Editing a minibinder against YabP

The target was the sporulation protein YabP from Oscillospiraceae, or possibly one domain of it.

Target sequence: MNENNIQTKPHNVIIDNRRKMELTGVRDVSGFDEQTVSLITEMGGLVIKGTGLHITRLSLDTGDVTVEGNVNAMQYTTAGTPSKGIVSKLFR

Starting binder, 64 residues: SEFEEAYRAAVRIFESGVELFGRLRDKMSPAERKEVYRLLNLMLRRVHFLRRRVREEAEAEAAQ

Structure prediction before any mutation:
Amino acid sequence: MNENNIQTKPHNVIIDNRRKMELTGVRDVSGFDEQTVSLITEMGGLVIKGTGLHITRLSLDTGDVTVEGNVNAMQYTTAGTPSKGIVSKLFR
Amino acid sequence: SEFEEAYRAAVRIFESGVELFGRLRDKMSPAERKEVYRLLNLMLRRVHFLRRRVREEAEAEAAQ
């Protein structure tokens, strides 16, 4: 199928040993700290939870992000509804 | 445009700052890391502000 027309970029996530995430199709970063990285992706908002999280590669022109740290969870949310502060239904 | 150039420059500075912090954080104290996270998130808000201004400029030009 012709998914590479100009309307959308593929969104892929590769998780290496829960210590490194490589993401494509990222449109924006909503916020981040050591416990949370919030992204806007082609497939919706994405909240990554963990410890020691930090971004080691960020290119919004190509839509590429690399997150390193200890990855505990990831949850897709609806676009434009960031998980600000508390992901009340998922993690405490 | 003037806002578009500022936006692109701000994005590049933000991306470089984030990547540099990621490579150097293990050499920082906890207090230094906390401060850098705070500053990077403030910079991110400025990047978003500039993007909004670029969108407003484009909408105004399209309405002419």

The site lay mostly on strands and covered target residues R27 to E34 and G52 to D61. Two binder helices faced it. Nothing was assayed, and all structures and effects on binding were model predictions. Every edit was made to the binder, and each mutant was built from and compared with the current lead, initially the starting design.

Mutant 1. L20G removed a helix 1 leucine that had no persistent contact with the target. The mutant ranked lower and was dropped. Glycine made no contact either, and binder F14 lost touch with target F32. Glycine favors helices poorly and offers no side chain for packing, so the edit may have loosened the binder's own fold.

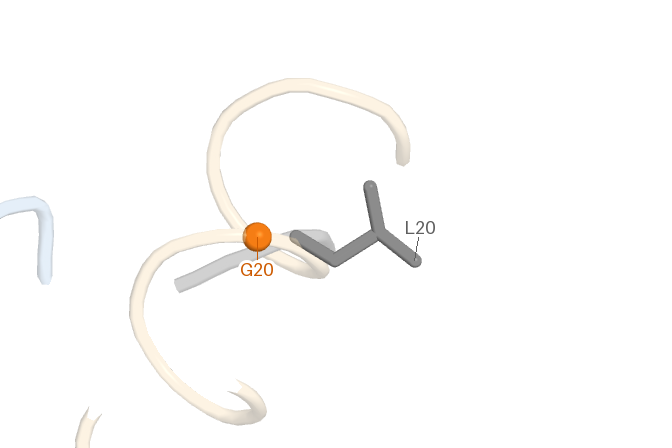
L20G, with no target residue near enough to draw; close-ups show the old side chain in gray, the new one in orange and target residues in blue. Each close-up shows one of several predicted models, with close polar atoms joined by dashes; the discussion ignores those that don't recur across predictions.

Mutant 2. E19D shortened a helix 1 glutamate that lay against target T56 and R57 and hydrogen-bonded to the backbone of L58. The predicted effect was negative, and E19 stayed. Aspartate only grazed T56. Target F32 also lost its contact with binder V18, while gaining one with L44. Since the charge was unchanged, the likely problem was insufficient reach.

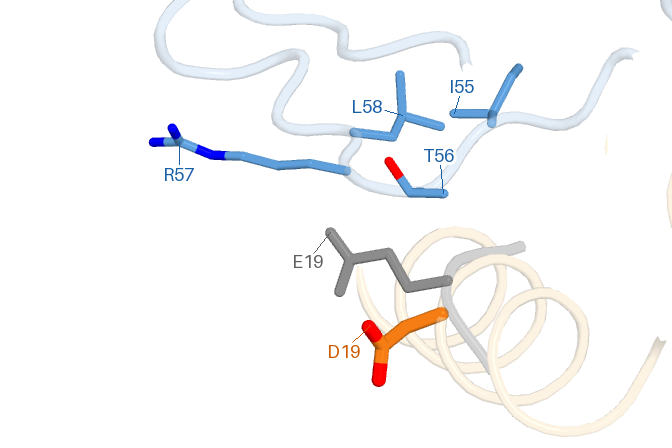
E19D beside target I55, T56, R57 and L58.

Mutant 3. G17A added a methyl group at a helix 1 position with no regular target contact. This design was predicted to bind more tightly and became the current lead. Alanine also stayed clear of the target, so contacts did not explain the gain. Its stronger helix preference may have steadied the segment carrying binder F14, E15, V18 and E19.

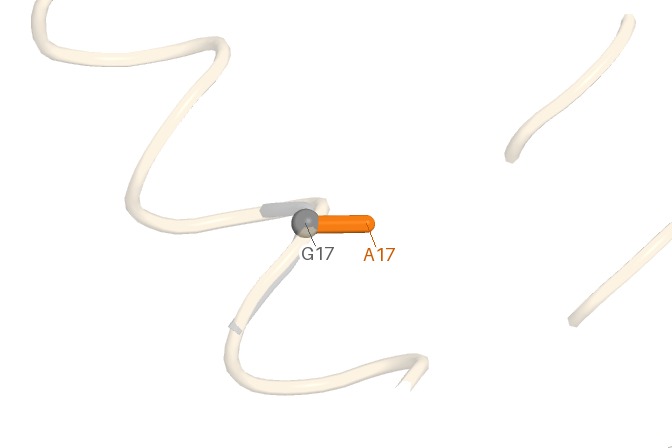
G17A, with no target residue within drawing range.

Mutant 4. D26G replaced an aspartate near the end of helix 1 that did not engage the target. The predicted effect was neutral, and the current lead was kept. Glycine formed no contacts either. A helix end may accommodate its flexibility more easily than the middle does.

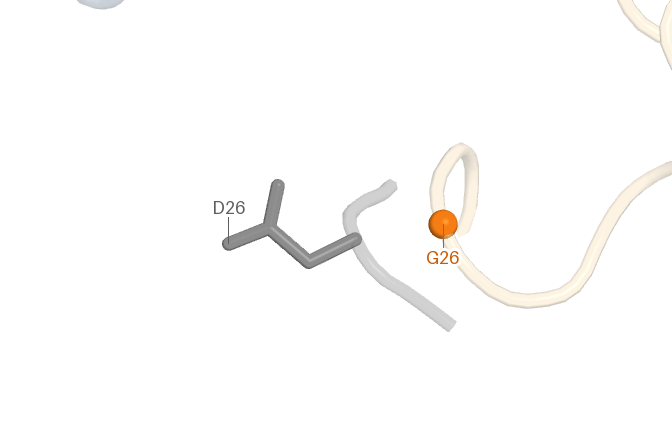
D26G, with no target residue close enough to appear.

Mutant 5. E15I exchanged a helix 1 glutamate that rested against target L58 and hydrogen-bonded to the backbone of L60. The mutant was predicted to bind much more weakly and was discarded. Isoleucine touched both leucines but could not form the hydrogen bond, and binder H48 lost its packing against target D28. Extra hydrophobic contact apparently did not compensate for leaving a backbone group without its partner.

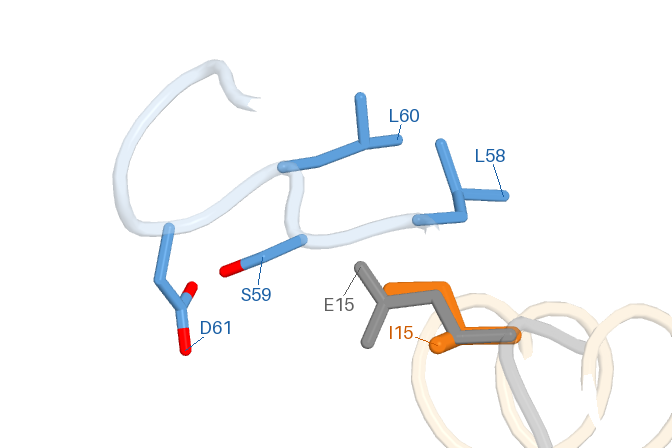
E15I alongside target L58, S59, L60 and D61.

Mutant 6. L44Y enlarged a helix 2 leucine that sat against target V29 and S30. It ranked far lower, so L44 was retained. Tyrosine contacted target D28 instead and hydrogen-bonded to it. Meanwhile binder H48, a turn away, lost its packing with D28 and its bond to the V29 backbone. The ring probably intruded on the histidine's space, costing more than the new bond supplied.

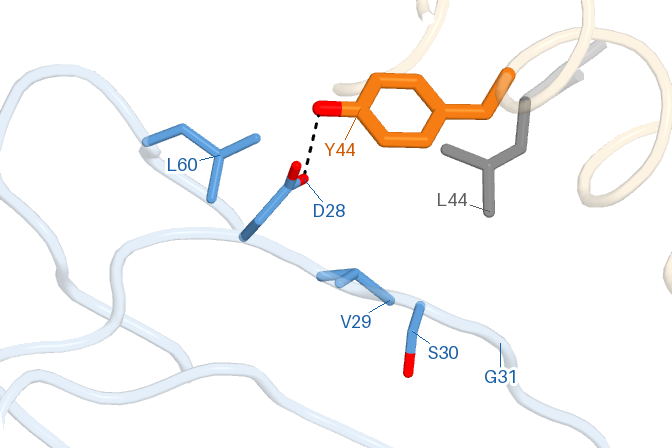
L44Y with target D28, V29, S30, G31 and L60.

Mutant 7. F14T replaced a helix 1 aromatic ring that touched target F32 and L58. Binding was predicted to be weaker, and the edit was not kept. Threonine reached neither residue, and binder L44 traded its contact with target S30 for one with F32. A small polar side chain likely left this hydrophobic patch poorly covered.

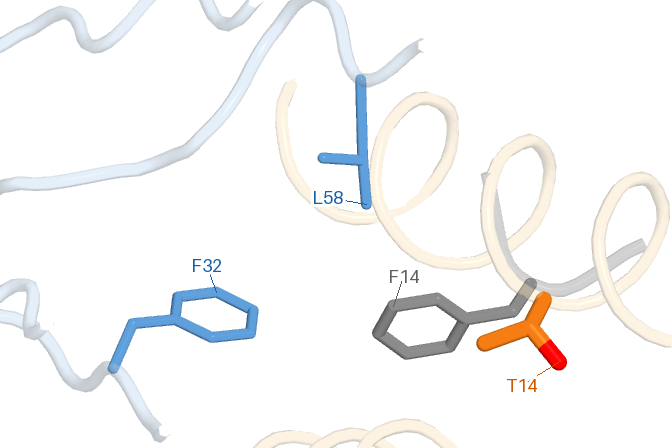
F14T opposite target F32 and L58.

Mutant 8. H48Y changed a helix 2 histidine that lay against target D28 and hydrogen-bonded to both D28 and the backbone of V29. The predicted effect was strongly negative, leaving the current lead in place. Tyrosine still touched D28 but made neither bond. Binder R51 gained a bond to the target R27 backbone, while L44 lost contact with target S30. Histidine's two ring nitrogens seemed to suit a spacing of partners that tyrosine's more distant hydroxyl could not match.

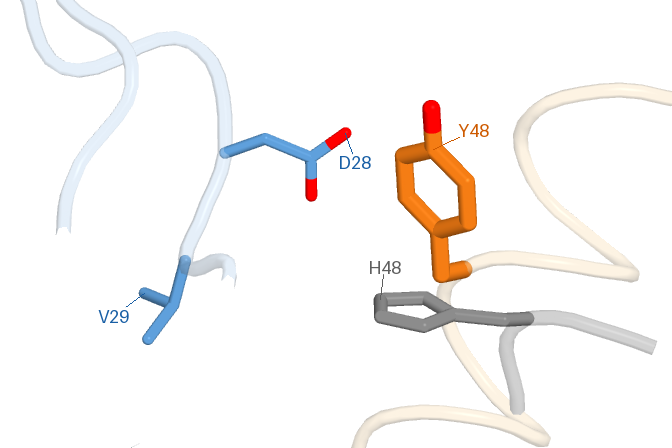
H48Y next to target D28 and V29.

Mutant 9. Y37I replaced a helix 2 tyrosine that lay across target F32, D33 and E34 and hydrogen-bonded to the backbone of L53. The mutant ranked higher and took over as the current lead, with A17 carried along. Isoleucine kept all three packing contacts without the hydrogen bond. That bond was evidently dispensable, and a compact hydrophobic side chain may have fitted this surface more comfortably.

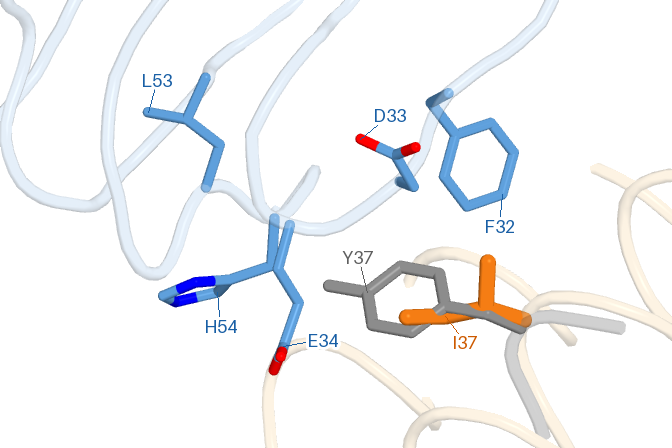
Y37I among target F32, D33, E34, L53 and H54.

Mutant 10. E19M substituted the glutamate that, in the current lead, touched target R57 and bonded to the L58 backbone. The ranking was essentially unchanged, and E19 remained. Methionine lay along T56 and R57 with no hydrogen bond, and binder V18 lost contact with target L58. Taken with E19D, this suggested that length mattered more than charge here, with added packing perhaps offsetting the missing bond.

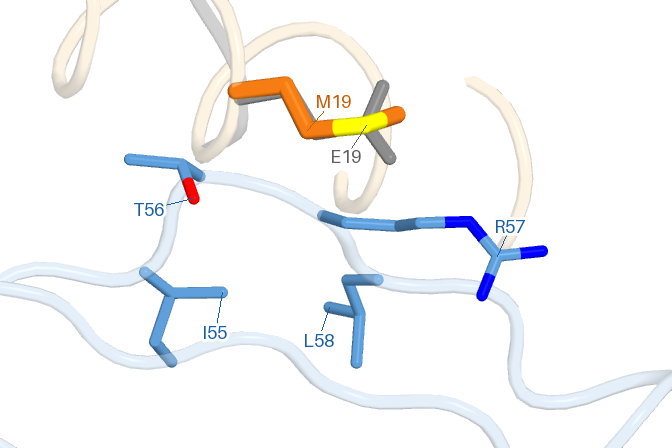
E19M near target I55, T56, R57 and L58.

Mutant 11. V11Q/E15D changed two helix 1 residues. V11 only brushed target L60, while E15 touched L58 and bonded to the L60 backbone. The pair was predicted to bind more weakly and was set aside. Both new residues reproduced the old contacts, and binder E19 gained packing against target L58, but F14 lost target F32. The shorter aspartate may have held its bond at the expense of nearby packing, though the two edits' effects could not be separated.

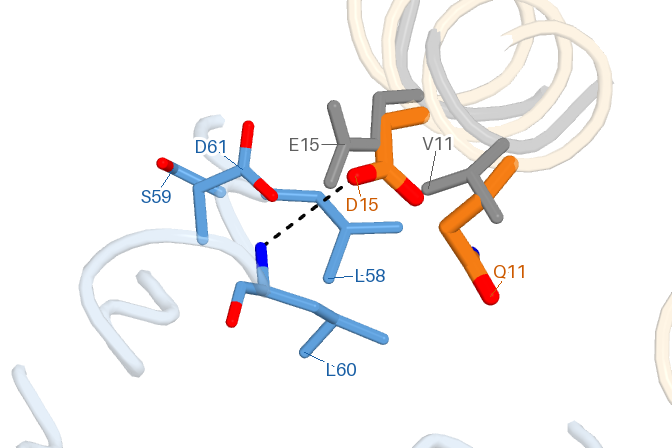
V11Q/E15D with target L58, S59, L60 and D61.

Mutant 12. V18F enlarged a helix 1 valine nestled against target F32, I55 and L58. The mutant ranked much lower and was not pursued. Phenylalanine met the same three residues, but binder F14 lost target F32 and H48 lost its bond to the target V29 backbone. New contacts from binder E15, N41 and R51 did not make up the difference. Valine probably filled the space already, so the ring forced its neighbors to rearrange.

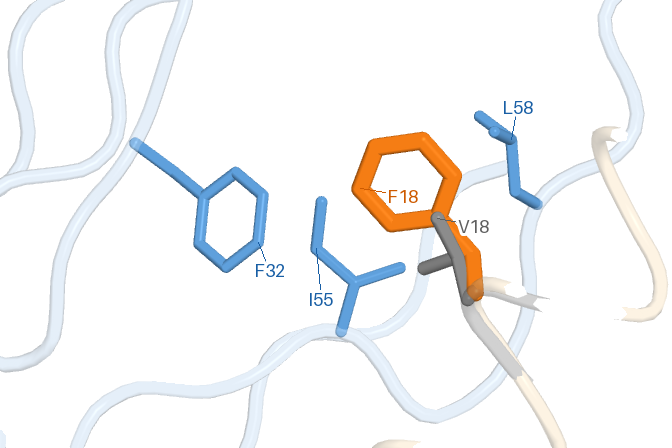
V18F facing target F32, I55 and L58.

Mutant 13. G22I put a branched side chain on a helix 1 glycine that skimmed target H54, I55 and T56. The predicted effect was large and negative, and the current lead stood. Isoleucine pressed against I55 and T56, but binder V18 lost target F32, and E19 lost both target R57 and its bond to the L58 backbone. The added bulk likely wedged the helix away from the strand.

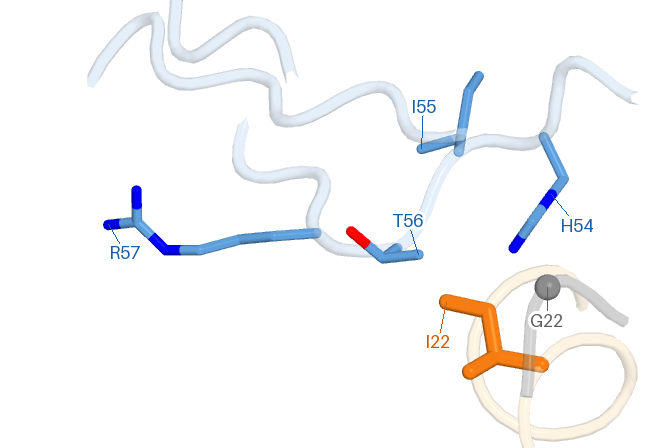
G22I beside target H54, I55, T56 and R57.

Mutant 14. A6E/G22A combined an edit at A6, which had no lasting target contact, with another at the glycine close to target H54, I55 and T56. The design was predicted to bind more tightly, and both edits passed into the current lead. E6 stayed off the target, while A22 settled against T56. Binder H48 gained contact with target S30, and V18 lost target L58. A methyl group may have filled a gap too narrow for isoleucine and stabilized the helix, but neither edit was tried alone, so the credit remained shared.

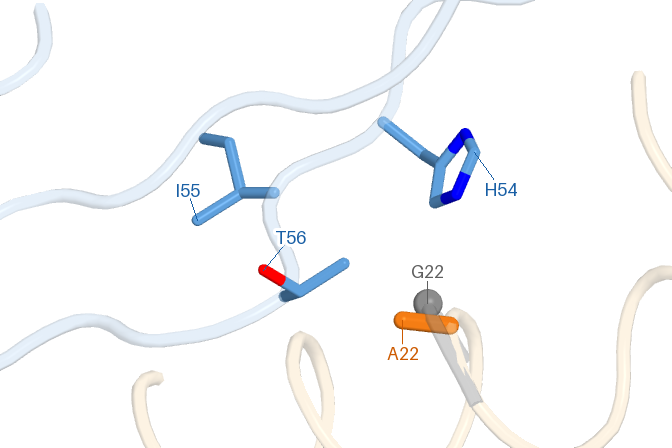
The G22A edit with target H54, I55 and T56.

Mutant 15. N41D placed a negative charge on a helix 2 asparagine that hydrogen-bonded to the backbone of target F32. Predicted binding was far weaker, and N41 was kept. Aspartate held no stable contact, the binder shifted on the target, and binder I37 lost target F32. Asparagine probably donated its bond to a backbone carbonyl, which a charged aspartate cannot do. Repulsion from target D33 and E34 may have contributed.

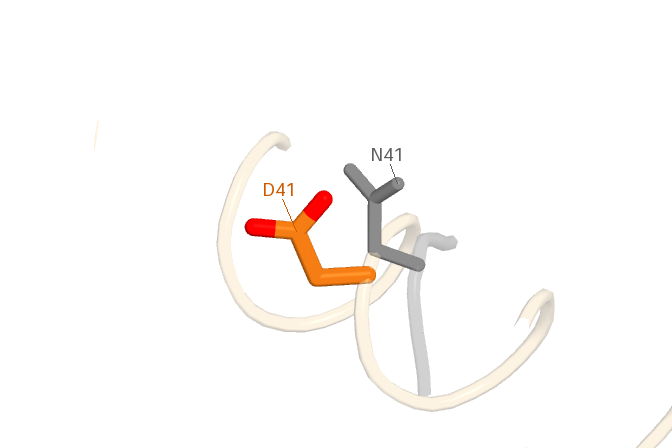
N41D, with the previous binder superimposed on the new pose and no target residue near enough to draw.

Mutant 16. L44Y was tried again, now in a design where the leucine touched only target V29. It ranked far lower here too and was dropped. Tyrosine contacted D28 and V29, binder R51 gained a bond to the target R27 backbone, and H48 lost target S30. In both backgrounds the ring disturbed H48, which supported crowding as the cause.

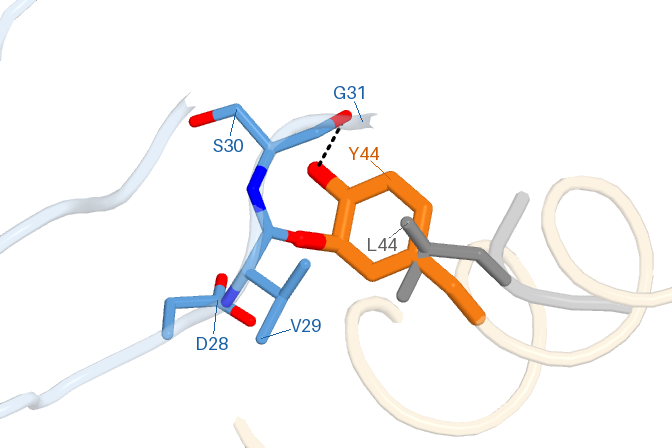
L44Y against target D28, V29, S30 and G31.

Mutant 17. I37R introduced a positive charge where isoleucine covered target F32, D33 and E34. The predicted effect was negative, and I37 stayed. Arginine touched only E34 and formed a salt bridge with it, while binder R33 lost its own bridge to that residue. Binder V11 and E15 gained contacts with target L60 and S59, respectively. The edit seemed merely to swap one salt bridge for another while giving up hydrophobic cover of F32.

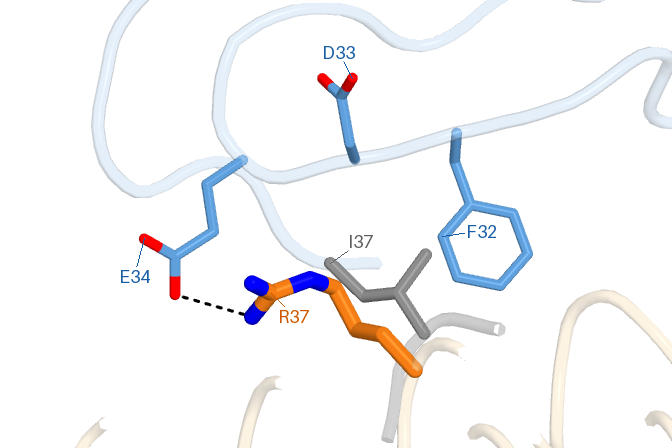
I37R with target F32, D33 and E34.

The best design overall was mutant 14, which carried A6E/G17A/G22A/Y37I. It ranked far higher than the starting design, and its interface was predicted with confidence.

Final sequence: SEFEEEYRAAVRIFESAVELFARLRDKMSPAERKEVIRLLNLMLRRVHFLRRRVREEAEAEAAQ

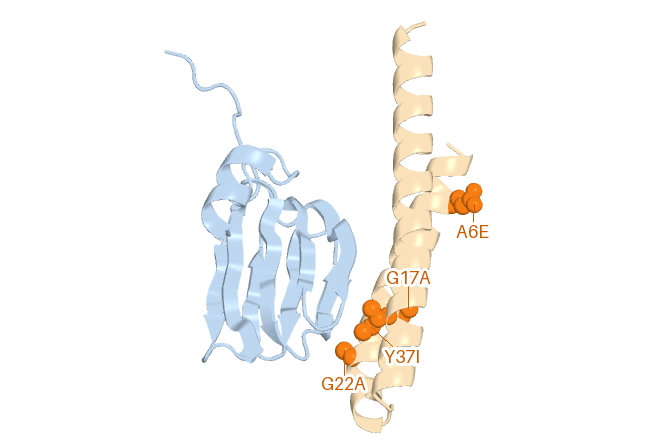
The final complex, with the target in pale blue, the binder in pale orange and side chains that differ from the start as orange spheres.

For this target, the predictions favored a closely fitted hydrophobic center around target F32, I55 and L58, supplied by binder F14, V18, I37 and L40. Position 14 did better with a large hydrophobic ring, and positions 18 and 37 with compact branched side chains. Leucine suited position 44 beside target V29. Position 22 had room for alanine against target T56, but apparently not for isoleucine.

Around that center, the predictions favored polar groups matched to the target's backbone: binder E15 for L60, the N41 amide for F32, and H48 for V29 and also D28. Position 19 needed length, with glutamate and methionine about equal. Binder R25 and R33 paired with target E34, and R51 with target D28, although these arginines, like L40, were never edited. Away from the interface, alanine was preferred over glycine at position 17, and leucine over glycine at 20.

The changes to avoid were extra bulk at 18, 22, 44 or 48, shortening at 14 or 19, isoleucine at 15, an acid at 41, and an arginine at 37 competing for target E34. New contacts generally did not improve predicted binding when they came at the cost of established ones.